Minibinder variants against a DUF1905 domain-containing protein

The site on this DUF1905 domain-containing protein from Actinomycetes posed a mixed chemical problem. Aromatic and methionine side chains offered greasy surface to bury, but they lay among loops bearing both positive and negative charges, which are costly to take out of water without a partner.

Target sequence: MSPAGACGLPTVTPQDIDASFTAPIEKDGAFATFVTVPGSAELFGTRRAVKVTGTVDGHDFAATCMPSGEGPHWLPLRKAVCSAIGKDRAGQEVTVHLRRRLS

Starting binder, 90 residues: GNEGEVELSPSLLRDMRDYQKRILANVEKLGFSALGEALMKAKVIRMFAEAEEDLRDSDLSDKEKKGMLKVRAKEMMKVVKRAKAAEDAQ

Predicted starting complex, target first:
Amino acid sequence: MSPAGACGLPTVTPQDIDASFTAPIEKDGAFATFVTVPGSAELFGTRRAVKVTGTVDGHDFAATCMPSGEGPHWLPLRKAVCSAIGKDRAGQEVTVHLRRRLS
Amino acid sequence: GNEGEVELSPSLLRDMRDYQKRILANVEKLGFSALGEALMKAKVIRMFAEAEEDLRDSDLSDKEKKGMLKVRAKEMMKVVKRAKAAEDAQ
């Protein structure tokens, strides 16, 4: 039994994406804390959810970038990340390095 | 690794169905052409199906998922209203 195309199935495979940006922390009343990923539809080639790894202010993270509709994706900042970088208020700027797309 | 991590909560699924129902009802009432209505309904249905998949596969908490769902629903209503205005301008 040979798994035809098992390793090459037409799904998104992990990719290095070495993209960096600075953005302010934002808050939406229903969505606690996030940053907008500039140009993300072009960067990712999709408006579906995209799992990424990288750093925020040098702190490692993994998260799912969520589509916000027809605009750029929102990258949620978890409480642990906010605590580690000492920032949790709207308007505070963070430097994000997206290292790898997992999906 | 692990299999799928987090099932969508019953209340989140209920919110999703309620948003979808309300938006579809608005599409039906706005007075689109027959073709415009059909296309917009299909777009709404697809958006909620995609949102369900994206939220199920996400690492967000239930509260965050509900918040994101609300954002997506609000944006969908804006898309619907813009599409109606564009059709009316034709």
């Amino acid at each position: 039994m040979s798994p035809a195309g098992a390793c090459g199935l037409p799904t998104v495979t992990p990719q290095d994406i070495d993209a960096s940006f600075t953005a302010p922390i934002e808050k939406d009343g229903a969505f606690a804390t996030f940053v907008t990923v500039p140009g993300s539809a072009e960067l990712f080639g999709t408006r579906r959810a995209v799992k990424v790894t990288g750093t925020v202010d040098g702190h490692d993270f993994a998260a799912t970038c969520m589509p916000s509709g027809e605009g750029p994706h929102w990258l949620p900042l978890r409480k642990a990340v906010c605590s580690a970088i000492g920032k949790d208020r709207a308007g505070q700027e963070v430097t994000v390095h997206l290292r790898r797309r997992l999906s | 690794g692990n299999e799928g991590e987090v099932e969508l909560s019953p209340s989140l699924l209920r919110d999703m169905r309620d948003y979808q129902k309300r938006i579809l009802a608005n599409v039906e009432k706005l007075g689109f052409s027959a073709l415009g209505e059909a296309l917009m309904k299909a777009k709404v249905i697809r958006m909620f199906a995609e949102a369900e998949e994206d939220l199920r596969d996400s690492d967000l908490s239930d509260k965050e998922k509900k918040g994101m769902l609300k954002v997506r629903a609000k944006e969908m209503m804006k898309v619907v209203k813009r599409a109606k205005a564009a059709e009316d301008a034709q």

All structures and outcomes below were predicted by a structural model, and none was verified by measurement.

In the starting design, the binder's helix 2 ran past target R48, A49 and K51, the following loop reached target M66 and R78, and helix 3 lay across target F31 and W74. Each variant was built on and compared with the working design, the best one up to that point.

The first variant was E64K/R72P, both in helix 3. E64 had rested against target F31, and R72 against target P67 and S68. Summary for E64K/R72P: a large predicted setback. The binder could no longer be placed reliably. Proline lacks the backbone NH that a helix needs and probably disrupted helix 3, although the charge reversal at 64 may have contributed.

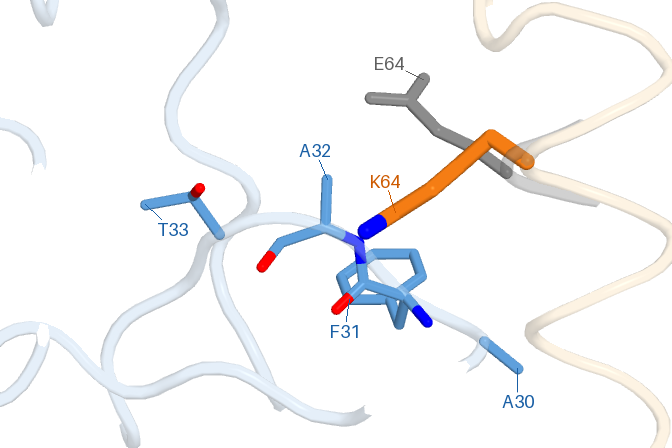
E64K laid onto the earlier pose, with the old side chain gray, the new one orange, and target A30, F31, A32 and T33 blue. These views use one predicted model apiece and draw its polar contacts as dashes; the text counts only contacts that most of the models share.

D59E/L60E changed the binder's loop. D59 had hydrogen-bonded to target T64 and held target R78 by a salt bridge and a backbone hydrogen bond, while L60 touched target F31 and M66. The variant looked like a worse binder than the working design in the model. Its pose was uncertain. Putting a carboxylate where leucine had covered nonpolar surface was a plausible cause.

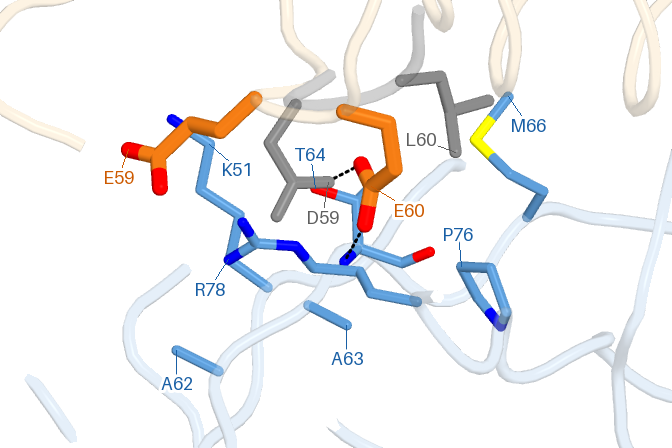
D59E and L60E near target T64, M66, P76 and R78.

R72H replaced the helix 3 arginine lying against target P67 and S68. Seemingly, its predicted affinity was about the same as the working design's, and it was not kept. Histidine only grazed target P67 and W74, and the pose shifted. Binder D54 lost its hydrogen bond to target A49, but new contacts, including binder L55 with target M66, may have compensated.

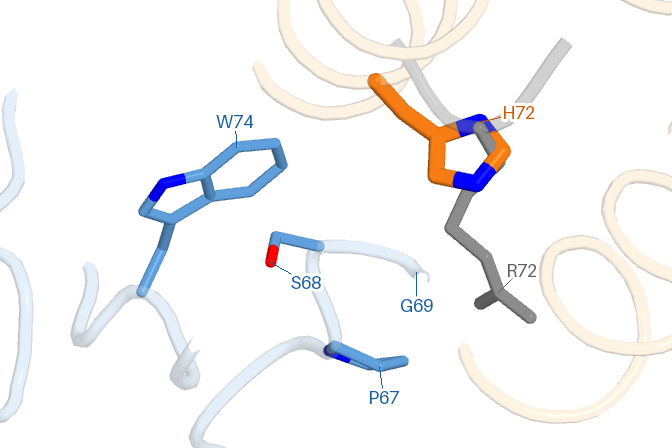
R72H beside target P67, S68, G69 and W74.

D54L changed a helix 2 aspartate that sat against target R48 and A49, forming a salt bridge to the first and a hydrogen bond to the backbone of the second. D54L was expected to weaken binding greatly. No dependable pose emerged. Leucine is similarly branched but can make neither polar interaction, which suggested that the carboxylate anchored this helix.

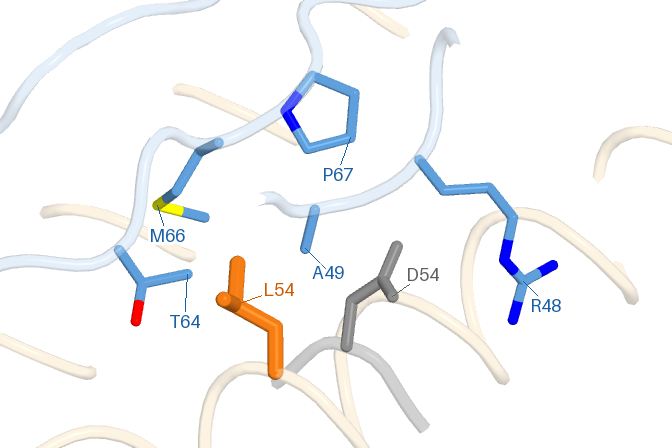
D54L with target R48, A49, M66 and P67.

E64F/V71K altered helix 3, where E64 touched target F31 and V71 touched target W74. In silico, the variant's affinity was on par with the working design, which stayed in place. F64 reached target F31, A32 and P76, and K71 reached target F34 and W74. The wider coverage may have been offset by placing a charge beside aromatic rings, or by binder L60 losing target F31.

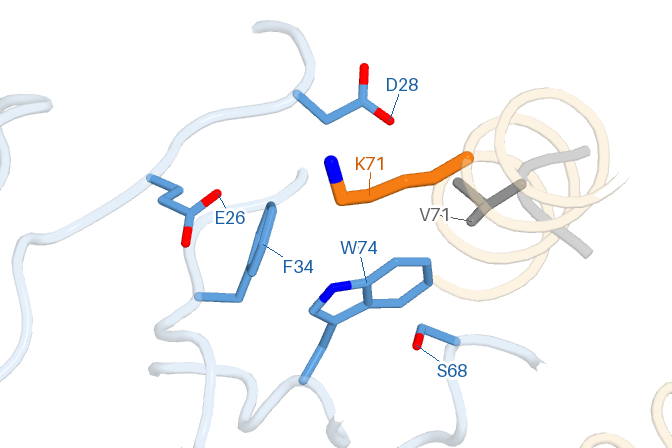
V71K with target E26, D28, F34 and W74.

E50W/L55V/L60M spanned helix 2 and the loop. E50 had leaned on target R48, L55 had brushed target M66, and L60 had touched target F31 and M66. As modelled, this looked like a worse binder than the working design. With no trustworthy placement, the contacts could not show which edit was responsible.

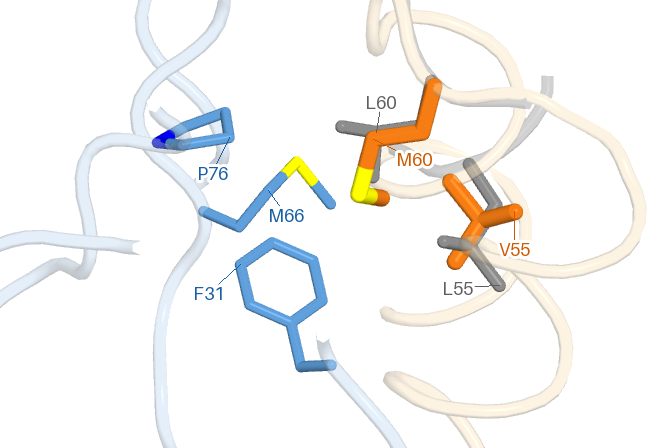
L55V and L60M laid onto the earlier pose, near target F31, M66 and P76.

K63H/M68R changed helix 3. K63 had only skimmed target A30, whereas M68 nestled among target F31, M66, S68 and W74. The variant's computed affinity seemed far lower than the working design's. The model found no convincing complex. Forcing a charged arginine into that largely hydrophobic patch was the likelier cause, though it was not tested alone.

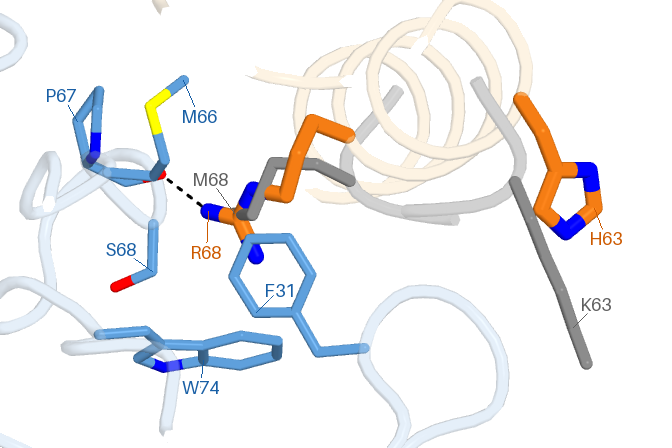
K63H and M68R with target F31, M66, S68 and W74.

D57I, at the end of helix 2, replaced an aspartate whose backbone hydrogen-bonded to target K51. D57I was expected to improve binding, and it entered the working design. The backbone bond survived and isoleucine added contact with target A49, while binder R82 gained a salt bridge to target E70. A backbone bond needs no acidic side chain, so the position was probably free to cover a little nonpolar surface.

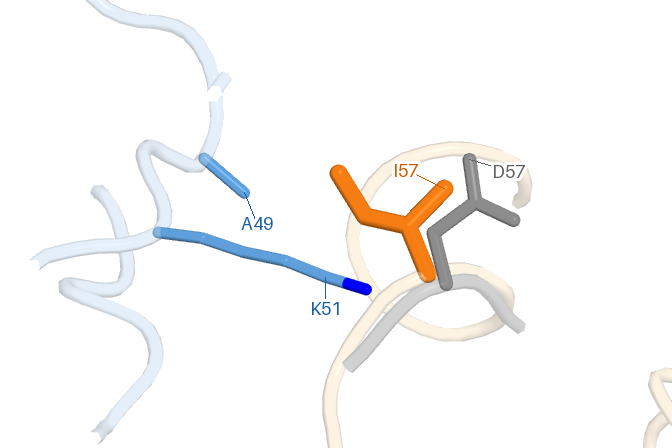
D57I beside target A49 and K51.

I57K/G67D/V71M combined a change to that isoleucine, next to target A49 and K51, with edits in helix 3. G67 had made glancing contact with target A30 and F31, and V71 had touched target W74. In silico, affinity declined relative to the working design. D67 met target F31 and A32, and M71 spread over target D28, F34 and W74. K57 kept the backbone bond but lost target A49, and its charge may have been unwelcome near target K51 and R48.

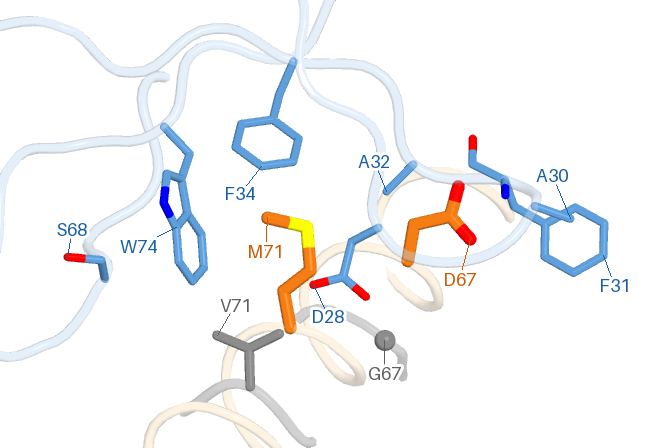
G67D and V71M with target D28, F31, A32, F34 and W74.

E50N/V71M/R72W involved both helices. E50 had contacted target R48, including through a backbone hydrogen bond, V71 had touched target W74, and R72 target P67 and S68. Summary for E50N/V71M/R72W: a predicted setback. N50 hydrogen-bonded to target R48, M71 reached more aromatic surface, and W72 bonded to the backbone of target P67. Removing an acid near target R48 may have outweighed these gains, as may losing the links from binder D59 to target T64 and binder R82 to target E70.

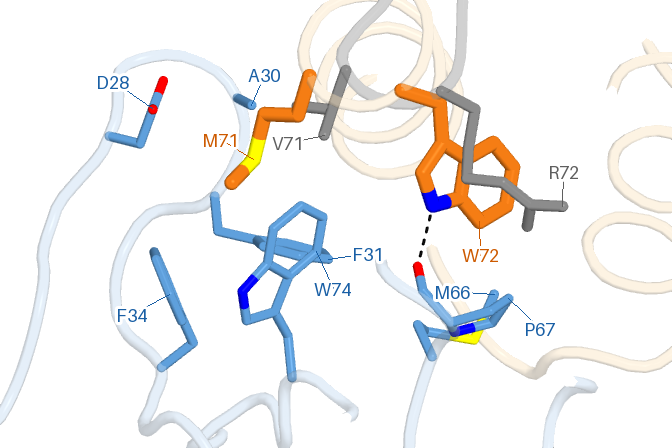
V71M and R72W with target F31, F34, M66, P67 and W74.

G67D/V71M again replaced the glycine near target A30 and F31 and the valine on target W74, this time with I57 retained. It looked like a better binder in the prediction and became the working design. D67 hydrogen-bonded to the backbone of target A30, F31 and A32, as carboxylates often do at loop amides, and flexible M71 lay across target D28, F34 and W74. Either edit could have supplied the gain. The earlier variant with this pair differed only by I57K, which marked that lysine as its liability.

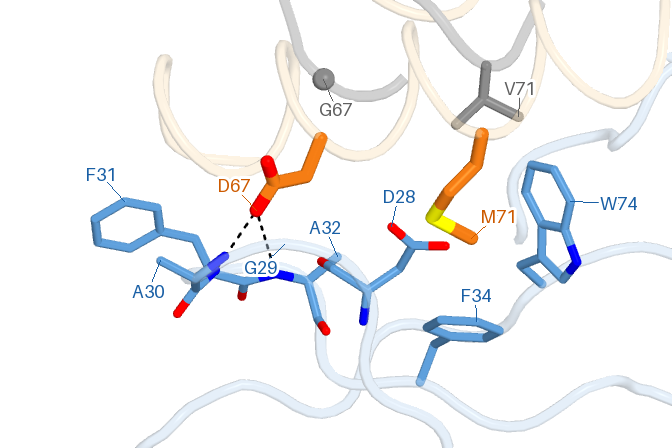
G67D and V71M with target D28, G29, A30, F31, A32, F34 and W74.

A51M/R72W/K74R came next. In helix 2, A51 had no consistent partner. In helix 3, R72 touched target P67 and S68, and K74 formed a salt bridge with target D28. Seemingly, the predicted affinity was far higher, and all three edits joined the working design. M51 reached target P67, W72 settled against target S68 and W74, and R74 kept the bridge. Binder R82 also paired again with target E70. Added nonpolar burial probably helped, but no single edit could be credited.

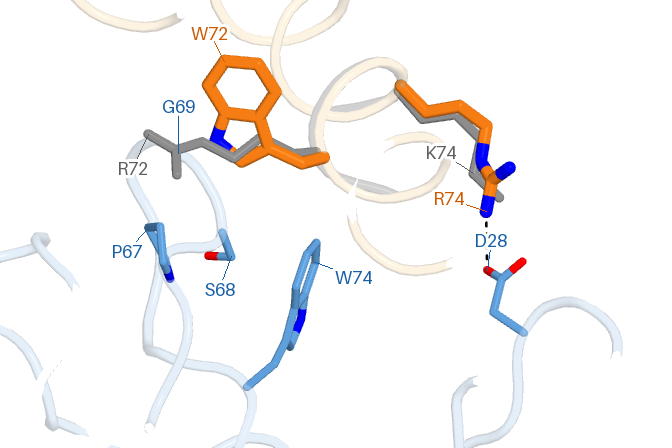
R72W and K74R with target D28, P67, S68 and W74.

D67G/V79I, in helix 3, removed the aspartate bonded to the backbone of target A30 through A32 and enlarged the valine touching target E70. The pair was expected to leave binding about as it was, and was not adopted. G67 scarcely reached target A32, while I79 touched target G69 and E70. Either the aspartate's bonds were worth less than they appeared, or isoleucine made up for them.

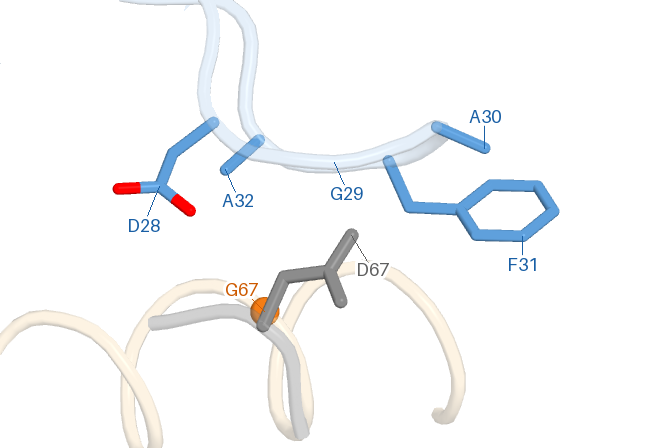
D67G beside target D28, G29, A30, F31 and A32.

V79K changed only the valine resting on target E70. In silico, affinity declined steeply relative to the working design. Lysine formed a salt bridge with target E70, while binder D67 lost part of its hold on the target's G29 to F31 stretch. These contacts did not readily explain so large a drop. Binder K43 and R82 already paired with that glutamate, so another positive charge may have crowded them.

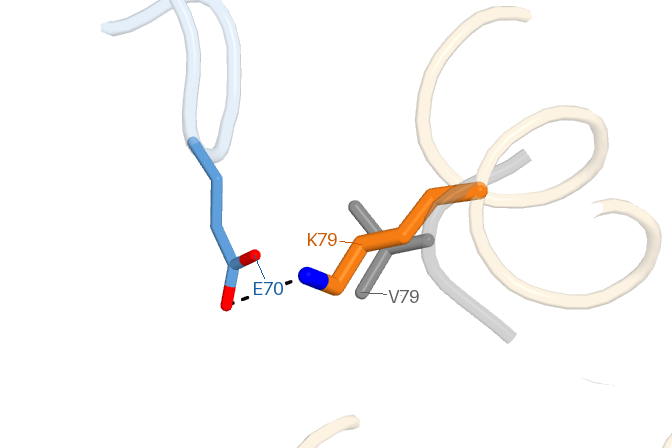
V79K beside target E70.

D54I/D59V/D67M replaced acids across the interface. D54 had engaged target R48, A49 and P67, D59 had held target R78, and D67 had bonded to the target backbone around F31. Summary for D54I/D59V/D67M: a large computed setback. No reliable binding mode remained. The nonpolar replacements could not reproduce the carboxylates' bonds, and the D54L result suggested that losing D54 might have sufficed.

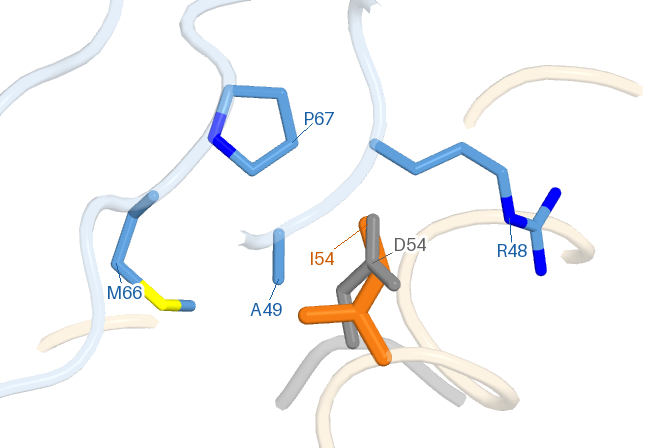
D54I with target R48, A49, M66 and P67.

D59E/R74N/V79K altered the loop and helix 3. D59 and R74 had formed salt bridges with target R78 and D28, respectively, and V79 had touched target E70. The modelled variant looked like a far worse binder than the working design. E59 hydrogen-bonded to target T64 but lost the bridge, N74 had no lasting contact, and K79 paired with target E70. Since V79K had been very damaging alone, the cost of the lost bridges was unclear.

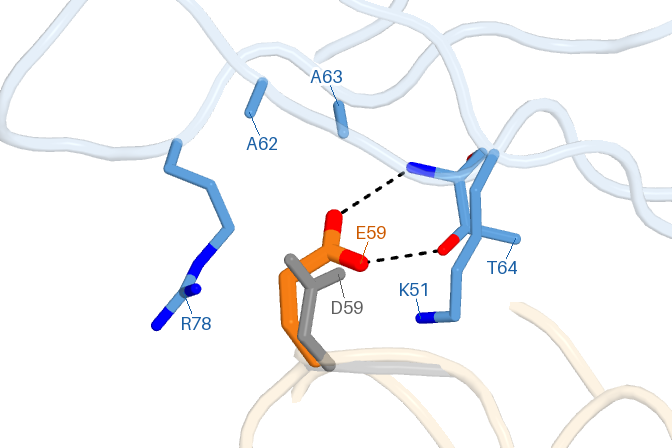
D59E with target K51, A63, T64 and R78.

D54W/D67F/M71W introduced aromatic rings where D54 had held target R48 and A49, D67 had bonded to the target backbone around F31, and M71 had covered target D28, F34 and W74. Its predicted affinity appeared far lower than the working design's. The model could not settle on a pose. Lost polar anchoring and excess bulk were both plausible causes.

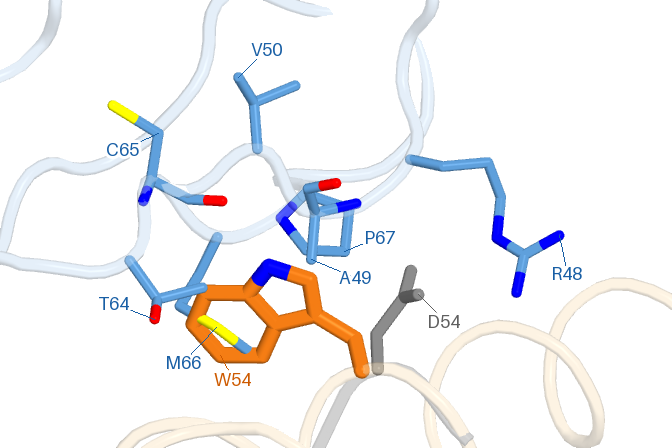
D54W laid onto the earlier pose, near target R48, A49, M66 and P67.

E50Q/D67W/E75H changed the helix 2 glutamate bridged to target R48, along with helix 3 residues that met target G29 through A32 (D67) and target W74 (E75). These edits were expected to weaken binding sharply. Q50 touched target R48 without a salt bridge, W67 touched only target F31, and H75 stayed on target W74. Binder M51 lost target P67. Because glycine had been tolerated at 67 alongside V79I, tryptophan's bulk or the other lost charges seemed likelier causes than the missing hydrogen bonds alone.

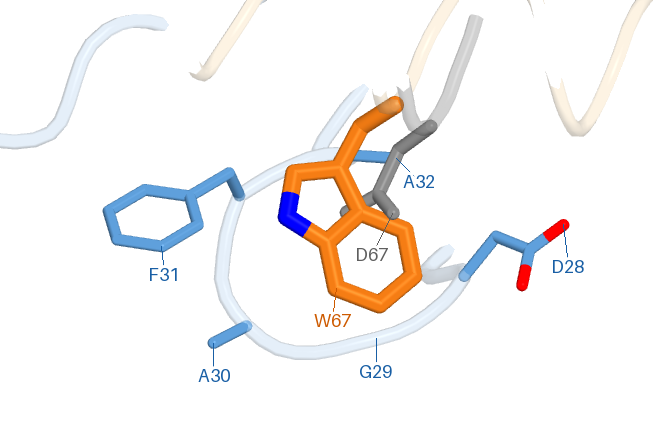
D67W beside target D28, G29, A30, F31 and A32.

The best design overall carried A51M/D57I/G67D/V71M/R72W/K74R. It was predicted to bind far better than the start, with a confidently modelled interface.

Final sequence: GNEGEVELSPSLLRDMRDYQKRILANVEKLGFSALGEALMKAKVIRMFAEMEEDLRISDLSDKEKKDMLKMWAREMMKVVKRAKAAEDAQ

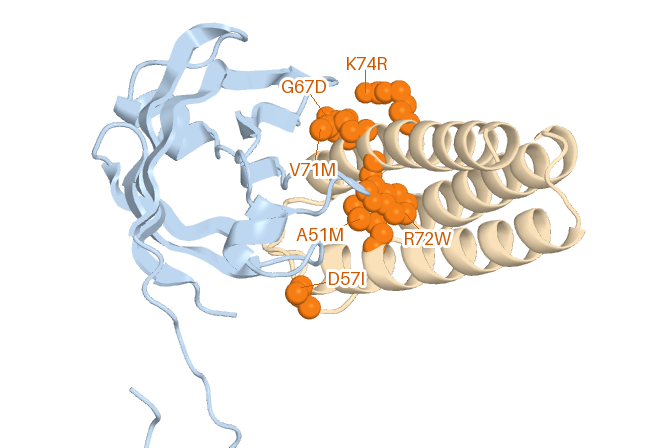
The final complex, with the target pale blue, the binder pale orange, and side chains that differ from the start as orange spheres.

Taken together, the predictions favored a hydrophobic centre bordered by matched charges. In the centre, binder L55 and L60 covered target M66, M51 met target P67, and M68, M71 and W72 gathered around target W74. M51, M71 and W72 arrived in combined edits, and the latter two also appeared in losing variants, so their value depended on the edits around them. At the border, the clearest preference was for aspartate at binder 54, facing target R48 and the A49 backbone. Isoleucine was favored over aspartate or lysine at 57. The best design also kept acids at 50 and 59 for target R48 and R78, a base at 74 for target D28, and bases at 43 and 82 for target E70. Aspartate at 67 suited the target's loop backbone but did not appear indispensable, and 79 did best with a modest nonpolar side chain.

The predictions argued most directly against a hydrophobic residue at binder 54 and lysine at 57 or 79, even where lysine made a new salt bridge. With less certainty, because the edits came in groups, they also disfavored charges at 60 and 68, proline within helix 3, and bulky side chains at 67.